Engineer: The target is the Tol-pal system-associated acyl-CoA thioesterase from Alphaproteobacteria.

Target sequence: MAESLAGELVGNGHRLFQRVYYEDTDFSGVVYHARYLHFLERGRTDYLRCLGINQSELANASEGKGLAFVVYHMDIGFRGAARMDDVIEILTEPKRATGVRFVLDQTIRSGDRMLIKATVTVAIVDRQGRLTRLPEDVAARFGL

Starting minibinder sequence: GVSYQIDEVYDYATNDVEFFVEAEFADGSFQDTSAKADDYNKPFILHIYIDKDGKVKAEIEDLN

Co-folded model of the target and the binder:
């Protein structure tokens, strides 16, 4: 159903499951390093979706505030690899918000194995690319 | 704002992986950079960020 497609909220964060396919892997069936960044992005996007934050609506000047989430800093720890047919768990948790910045912790696991541990700093920008404060009604949804 | 495109190239003889990072800024300008990990079989952190001068950086930190 819709919640299984977009994952689910857990605690103050979000969990998304993804299956690895051959298109994600090299010749030996091991997932390419850069592919994990796409999995992490899906986790962040679906976290926002489950919180009721519609990014396309926020970006629309006529219907939204002309705002976008952008990544300014990523620390991505590669600690292990997934293989073809693995099901990976992508966890996204809010860590802190300071002024116009928002920090998310993300992990990717395959069963008991930690594959990725990441910290991602996002900011909100207006149509001119200027840093701006997250609207209070949106910020309240993160529970920070 | 910044959007990123990240690709990698493996050297299976040396176990190197090089990451290529392209950043597109809201004004339509582009920057690119790269960083190389010497052994993709060992844990490491890839750092991607914008420094105080607005330059996109990519760096590798080994987790020994």
């Amino acid at each position: 159903m819709a919640e299984s497609l977009a994952g689910e909220l857990v605690g103050n964060g979000h969990r998304l499951f993804q299956r690895v396919y051959y298109e994600d892997t090299d010749f030996s069936g091991v997932v390419y390093h850069a592919r994990y960044l796409h999995f992490l992005e899906r986790g962040r996007t679906d976290y926002l979706r489950c919180l009721g934050i519609n990014q396309s609506e926020l970006a629309n000047a006529s219907e939204g505030k002309g705002l976008a989430f952008v990544v300014y800093h990523m620390d991505i720890g590669f600690r292990g690899a997934a293989r073809m047919d693995d099901v990976i768990e992508i966890l996204t948790e809010p860590k802190r918000a300071t002024g116009v910045r928002f920090v998310l912790d993300q992990t990717i696991r395959s069963g008991d194995r930690m594959l990725i541990k990441a910290t991602v700093t996002v900011a909100i920008v207006d149509r001119q690319g200027r840093l701006t404060r997250l609207p209070e009604d949106v910020a309240a949804r993160f529970g920070l | 704002g910044v959007s990123y495109q990240i690709d990698e190239v493996y050297d299976y003889a040396t176990n190197d992986v090089e990451f290529f990072v392209e950043a597109e800024f809201a004004d339509g300008s582009f920057q690119d950079t790269s960083a190389k990990a010497d052994d993709y079989n060992k844990p490491f952190i890839l750092h991607i960020y914008i420094d105080k001068d607005g330059k996109v950086k990519a760096e590798i930190e080994d987790l020994n």

Analyst: All structures here are computed, and every verdict on binding rests on a prediction of the interface, not a measurement.

Engineer: The first step makes V2I and Y10L, both in the binder's first strand. What happens?

Analyst: The pair is predicted to improve binding and becomes the template, the design that later changes build on. Binder position 2 only grazes the target either way. Y10 packs against the target's Y32 and H33 and hydrogen-bonds to H33, whereas leucine keeps just the Y32 packing. Meanwhile, the binder's E8 gains a hydrogen bond to H33, its V17 packs against that histidine, and its Y12 bonds to target D26. Removing the tyrosine may let these neighbours settle in, though neither change is tested alone.

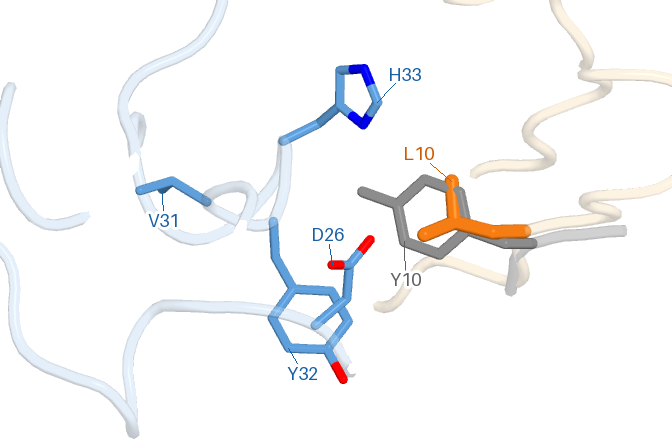
Y10L beside target D26, V31, Y32 and H33, with the old side chain gray, the new one orange and target residues blue. These views use one predicted model apiece and draw its polar contacts as dashes; the description keeps to bonds found in a majority of the models.

Engineer: What about Y12F in a binder loop, with I45T in the fourth strand?

Analyst: Predicted binding is about the same, so the template stays. Phenylalanine still rests against target F27 but lacks a hydroxyl to bond with D26. Threonine, β-branched like isoleucine, covers the same target residues, D75, I76 and G77. Neither the hydroxyl nor the larger side chain appears essential.

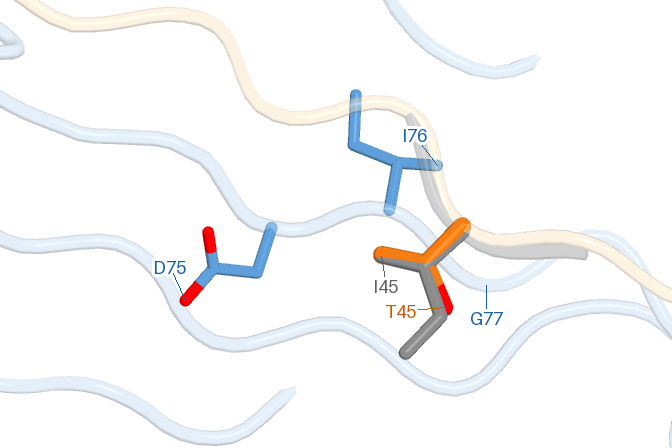
I45T with target D75, I76 and G77.

Engineer: How does I6V, in the first strand, fare alone?

Analyst: It outperforms the template in silico and is carried forward. Both side chains pack against A34 and L37 in a target helix, and the binder's I2 now sits against target V70. Being one carbon shorter, valine may let the strand lie more snugly.

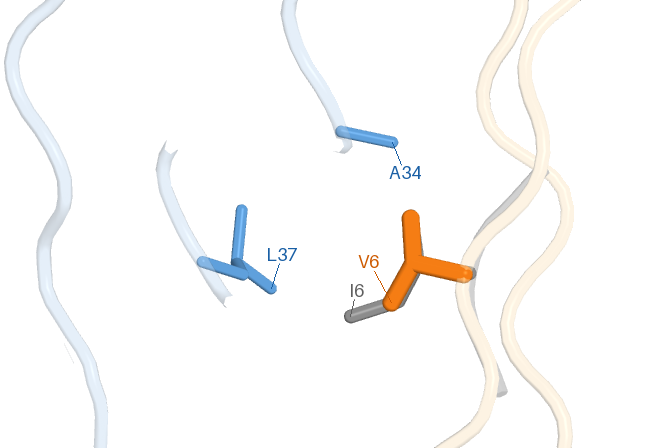
I6V with target A34 and L37.

Engineer: And F44H, in the fourth strand?

Analyst: That is predicted to impair binding severely, and it is dropped. The binder's F44 packs against target H33 and F78 while its backbone pairs with that of F78. With histidine, no reliable bound arrangement emerges. A smaller, more polar ring is probably a poor substitute between those two aromatic side chains.

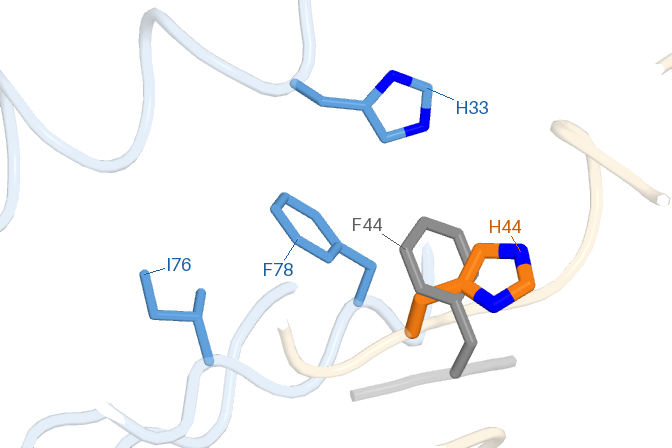
F44H, laid onto the earlier design's pose, with target H33, I76 and F78.

Engineer: Suppose F44H comes with V6I, which restores the original isoleucine.

Analyst: This underperforms by a wide margin in silico and is not kept. The binder cannot be placed with certainty, so the fate of its contacts with target A34, L37, H33 and F78 is unclear. F44H alone already gives a drop of this kind, and isoleucine does not rescue it.

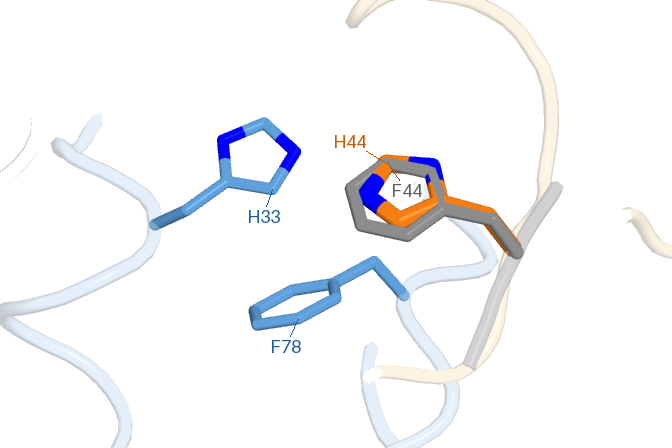
F44H with target H33 and F78.

Engineer: What does E8V do in the first strand?

Analyst: It is predicted to impair binding sharply, so glutamate stays. The binder's E8 lies against target Y32 and H33 and hydrogen-bonds to the H33 side chain and to the backbone of H33 and A34. The valine variant has no dependable placement. A carboxylate can accept bonds from backbone NH groups at the start of a helix, which a hydrocarbon side chain cannot, so E8 likely acts as an anchor.

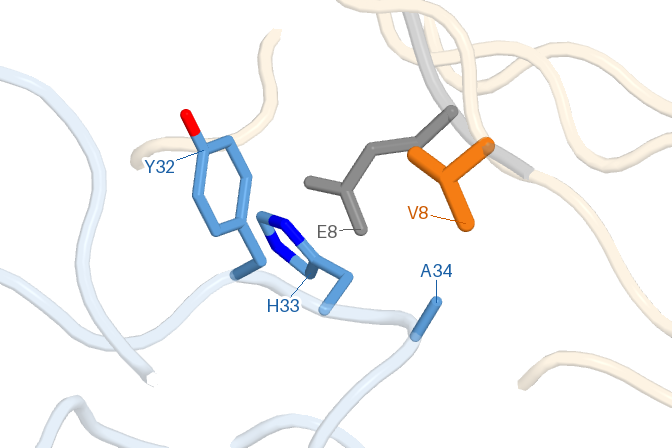
E8V with target Y32, H33 and A34.

Engineer: Next come D32H in the binder's third strand and Y40F in a loop.

Analyst: Together they outperform in silico, giving a new template. Binder position 32 has no consistent contact with the target before or after, and either ring at position 40 packs against target H33. The pair removes a negative charge and a hydroxyl, but the contacts don't explain the gain or show which change matters.

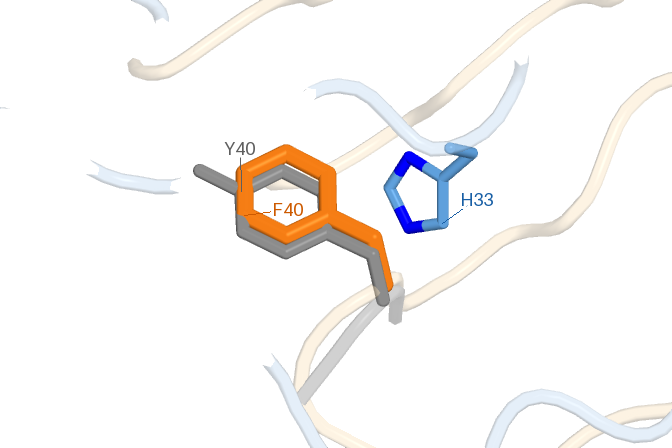
Y40F with target H33.

Engineer: Does A26L, in a binder loop, make a difference?

Analyst: Predicted binding hardly moves, and the change is not adopted. Alanine makes no lasting contact, while the longer leucine brushes target A68, V125, D126, R127 and G129. Such glancing contact with a partly charged surface probably buries too little to count.

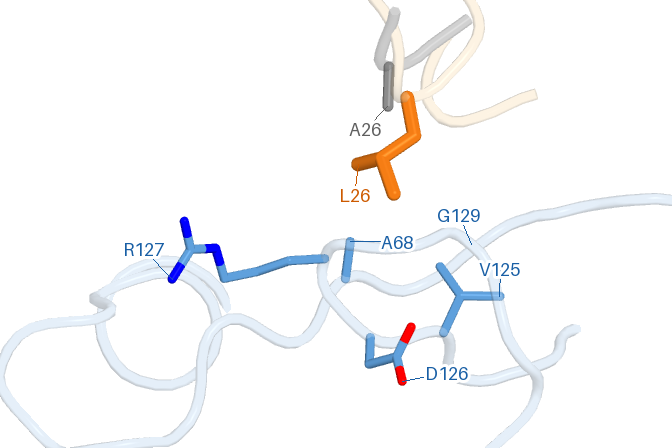
A26L with target A68, V125, D126, R127 and G129.

Engineer: How about Y4F in the first strand and D16S in the second?

Analyst: The variant is roughly level with the template in silico, and the template stands. Phenylalanine keeps the packing against target V71 and M74 but gives up tyrosine's hydrogen bond to the V71 backbone. Binder position 16 has no regular partner on the target in either form. The hydroxyl at position 4 therefore looks dispensable.

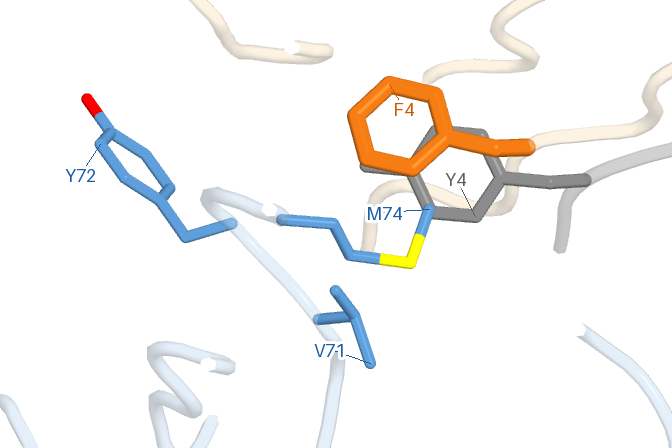
Y4F with target V71, Y72 and M74.

Engineer: Now take E8R together with Y12F.

Analyst: A large predicted impairment of binding rules this pair out. No trustworthy complex is left to compare with the template, where E8 bonds to target H33 and A34 and Y12 to target D26. Y12F appeared earlier in a neutral pair, so suspicion falls on arginine, a positive hydrogen-bond donor replacing a negative acceptor.

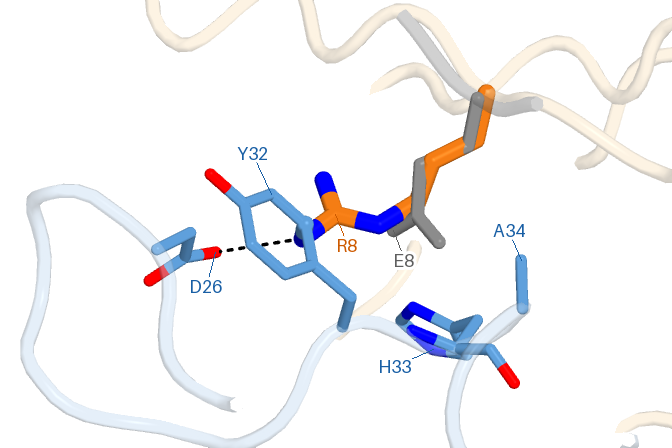
E8R with target D26, Y32, H33 and A34.

Engineer: What if E8V is paired with L10M?

Analyst: The pair underperforms heavily in silico and is set aside. Valine packs against target Y32 and A34 but makes none of glutamate's hydrogen bonds, and methionine only skims Y32 and H33 where leucine packed against Y32. The binder's Y4, V6 and V17 lose packing on target M74, A34 and H33 respectively. Its Y12 and F19 pick up packing on target D26 and F78, evidently too little to compensate.

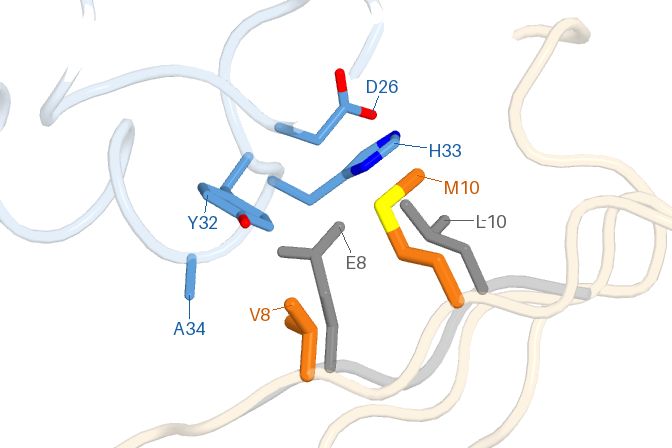
E8V and L10M with target D26, Y32, H33 and A34.

Engineer: And Y4V with E8R?

Analyst: These are predicted to impair binding greatly, and neither is kept. Valine scarcely reaches target V71, losing tyrosine's hydrogen bond there and its packing on M74. Arginine still lies against target Y32 and H33 and even bonds to H33, but the bonds to the H33 and A34 backbone disappear. The binder's L10 and I48 also lose packing, while its F19 gains some. Both changes may contribute, but a bond to the histidine side chain seems insufficient without those to the backbone.

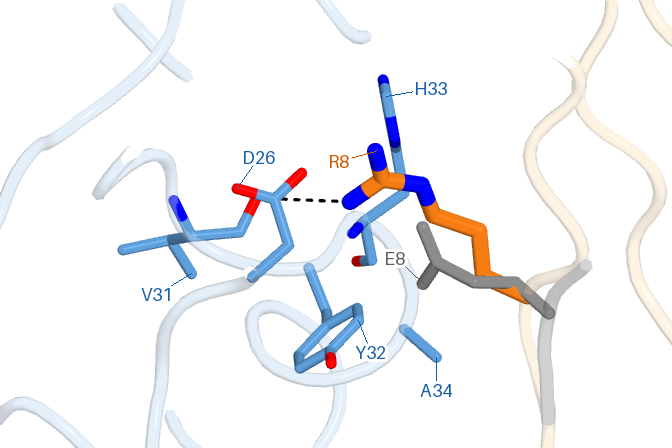
E8R with target D26, V31, Y32, H33 and A34.

Engineer: The next step combines E8H with H47Y in the fourth strand.

Analyst: In silico it underperforms badly, leaving the template in place. The binder's H47 normally packs against and hydrogen-bonds to target D75, but this variant's position is too uncertain to say what survives. Histidine at position 8 is shorter than glutamate and lacks its negative charge, which could be explanation enough, so H47Y cannot be judged separately.

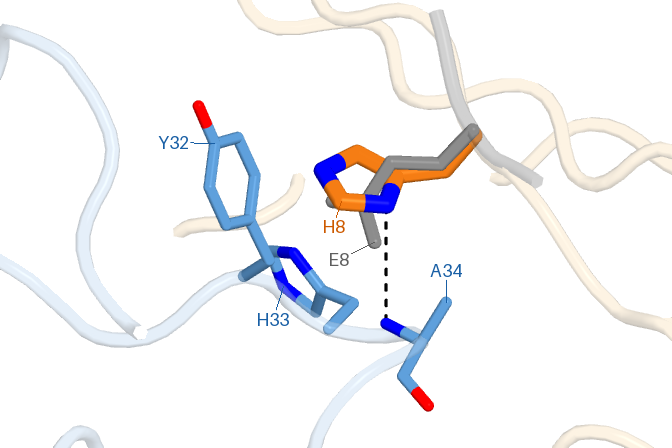
E8H with target Y32, H33 and A34.

Engineer: What comes of F19Q in the second strand, plus F44Y?

Analyst: They are predicted to impair binding substantially and are discarded. The binder's F19 packs against target H33, whereas glutamine makes only faint contact with H33 and F78. Tyrosine retains F44's contacts and adds a hydrogen bond to H33, yet the binder's E8 loses its bond to that side chain and V17 loses its packing there. Extra polar groups may disturb the nonpolar cluster around the histidine, though the two changes can't be separated.

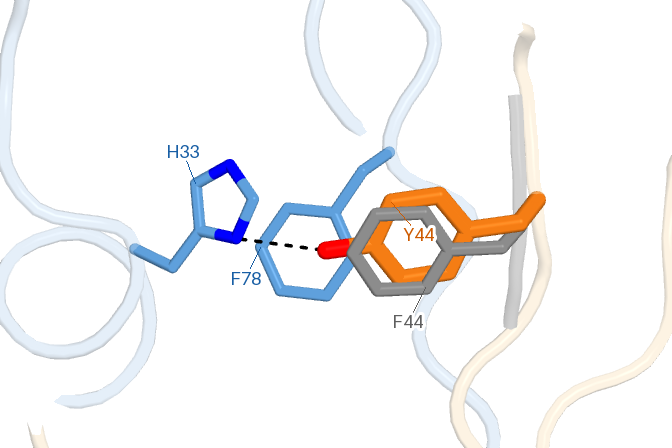
F44Y with target H33 and F78.

Engineer: How does F44L do by itself?

Analyst: It underperforms in silico, though less severely than F44H, so phenylalanine remains. Leucine keeps the backbone pairing and packing with target F78 but no longer packs against H33. The binder's V17 and F40 lose their packing on H33 too, although F40 gains a backbone hydrogen bond to it. This suggests that position 44 needs a nonpolar side chain broad enough to span both target rings.

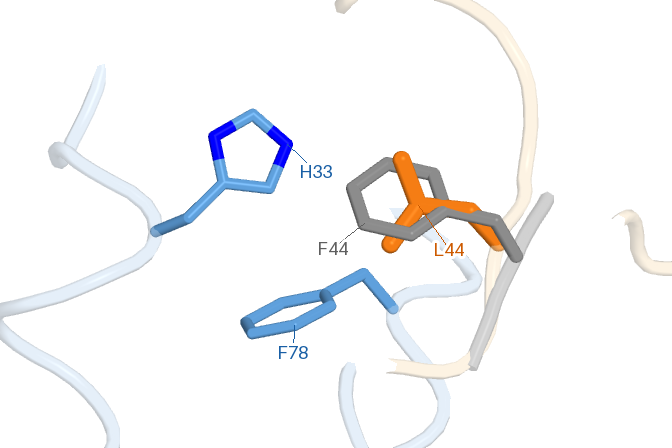
F44L with target H33 and F78.

Engineer: Consider V6L and E8L, both in the first strand.

Analyst: This pair is predicted to impair binding drastically and is not retained. It yields no convincing docked structure. Leucine at position 6 adds bulk where valine fits against target A34 and L37, and at position 8 it cannot make glutamate's hydrogen bonds to H33 and A34. The latter is the likelier cause, given E8V, but V6L has no test of its own.

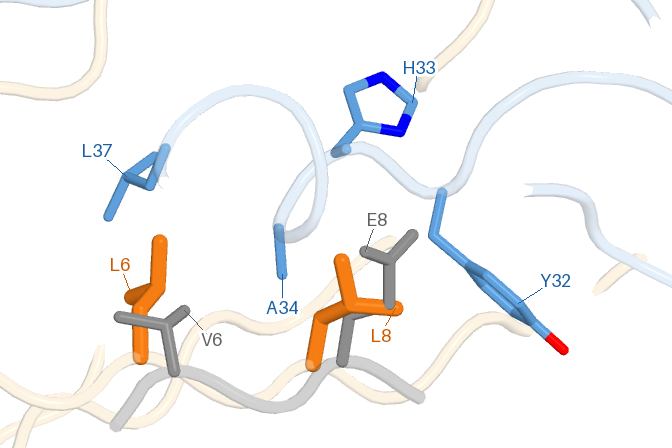
E8L and V6L with target Y32, H33, A34 and L37.

Engineer: What about G54N, in the binder's fifth strand?

Analyst: Binding is predicted to be essentially unchanged, and the template keeps its glycine. Neither residue is in sustained contact with the target, so the added amide has no evident partner there.

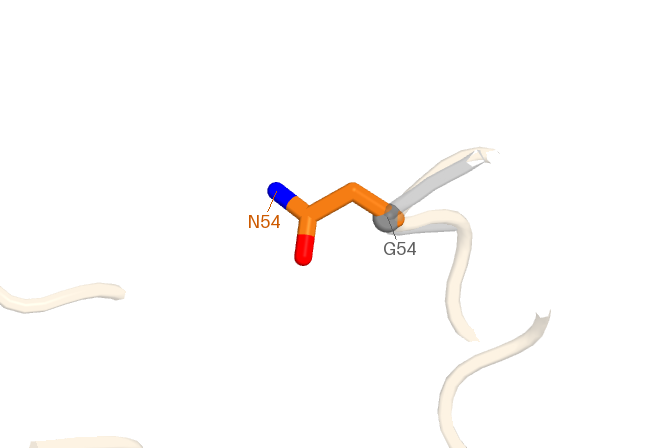
G54N, with no target residue close enough to be drawn.

Engineer: And E8K alongside K42R, in a binder loop?

Analyst: The combination strongly underperforms in silico and is left behind, with no clear binding position. K42R preserves the charge of a residue that only brushes target F78. E8K reverses the charge facing the backbone of target H33 and A34, making it the more plausible cause.

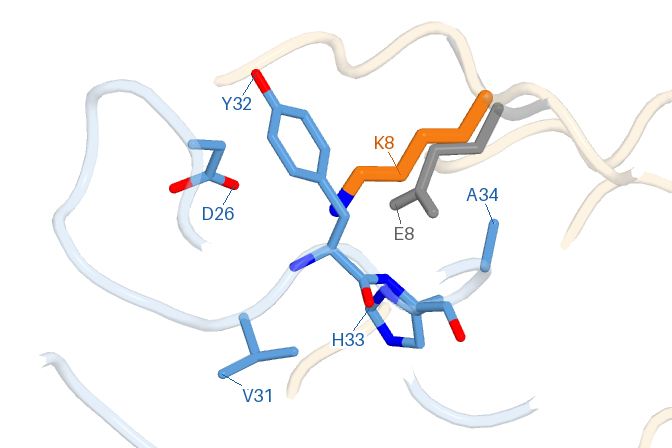
E8K with target D26, V31, Y32, H33 and A34.

Engineer: How do E8I and I48Q, in the first and fourth strands, turn out?

Analyst: Predicted binding is again much impaired, and the template holds. The modelled complex is too doubtful to read new contacts from. Isoleucine offers no acceptor for target H33 and A34, while glutamine puts a polar amide where the binder's I48 packs against target M74 and pairs with its backbone. Either could hurt.

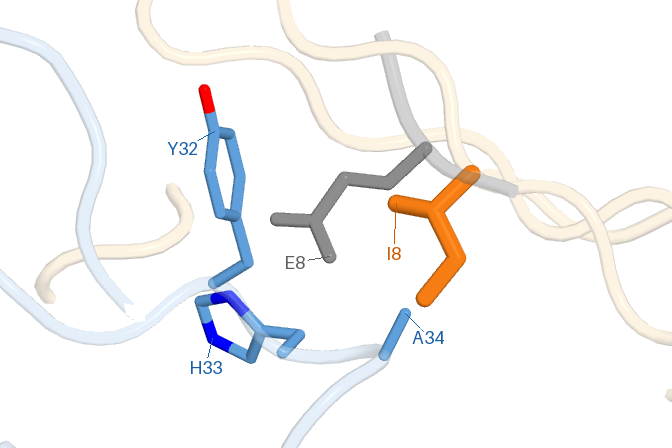
E8I with target Y32, H33 and A34.

Engineer: Which design comes out best overall?

Analyst: The template carrying V2I, I6V, Y10L, D32H and Y40F. It far outperforms the starting design in silico, and its interface is predicted with confidence.

Final sequence: GISYQVDEVLDYATNDVEFFVEAEFADGSFQHTSAKADDFNKPFILHIYIDKDGKVKAEIEDLN

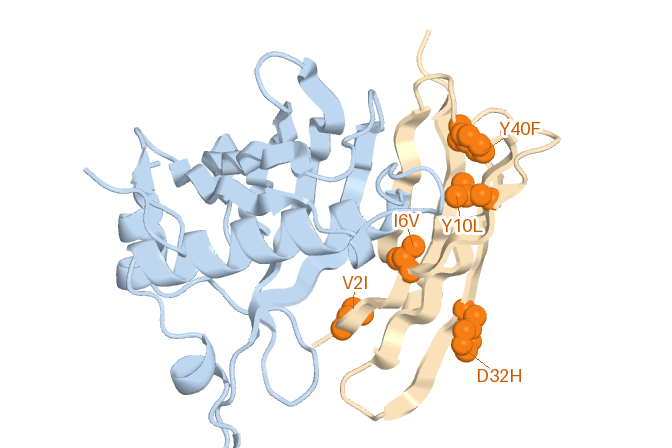
The whole final complex, with the target pale blue, the binder pale orange and side chains that differ from the start as orange spheres.

Engineer: So what does this target want from a binder?

Analyst: The predictions favor a strand paired along the target's edge, with binder F44, L46, I48 and I50 making backbone hydrogen bonds to target F78, I76, M74 and Y72. They also favor glutamate at binder position 8, bonded to the backbone of target H33 and A34. Every variant replacing it fares far worse in silico, though only valine is tried alone.

Phenylalanine is preferred at binder position 44, spanning target H33 and F78, with the binder's nonpolar V17, F19 and F40 also gathered around H33. Valine beats isoleucine at binder position 6, against target A34 and L37. Leucine suits position 10, beside target Y32, and aromatic rings suit positions 4 and 12, against target M74 and F27, although that evidence comes from paired changes.

The predictions argue against nonpolar or positive residues at position 8, a smaller side chain at 44, and probably added polarity in the cluster around H33. Extra glancing contacts at the rim bring no expected gain in binding.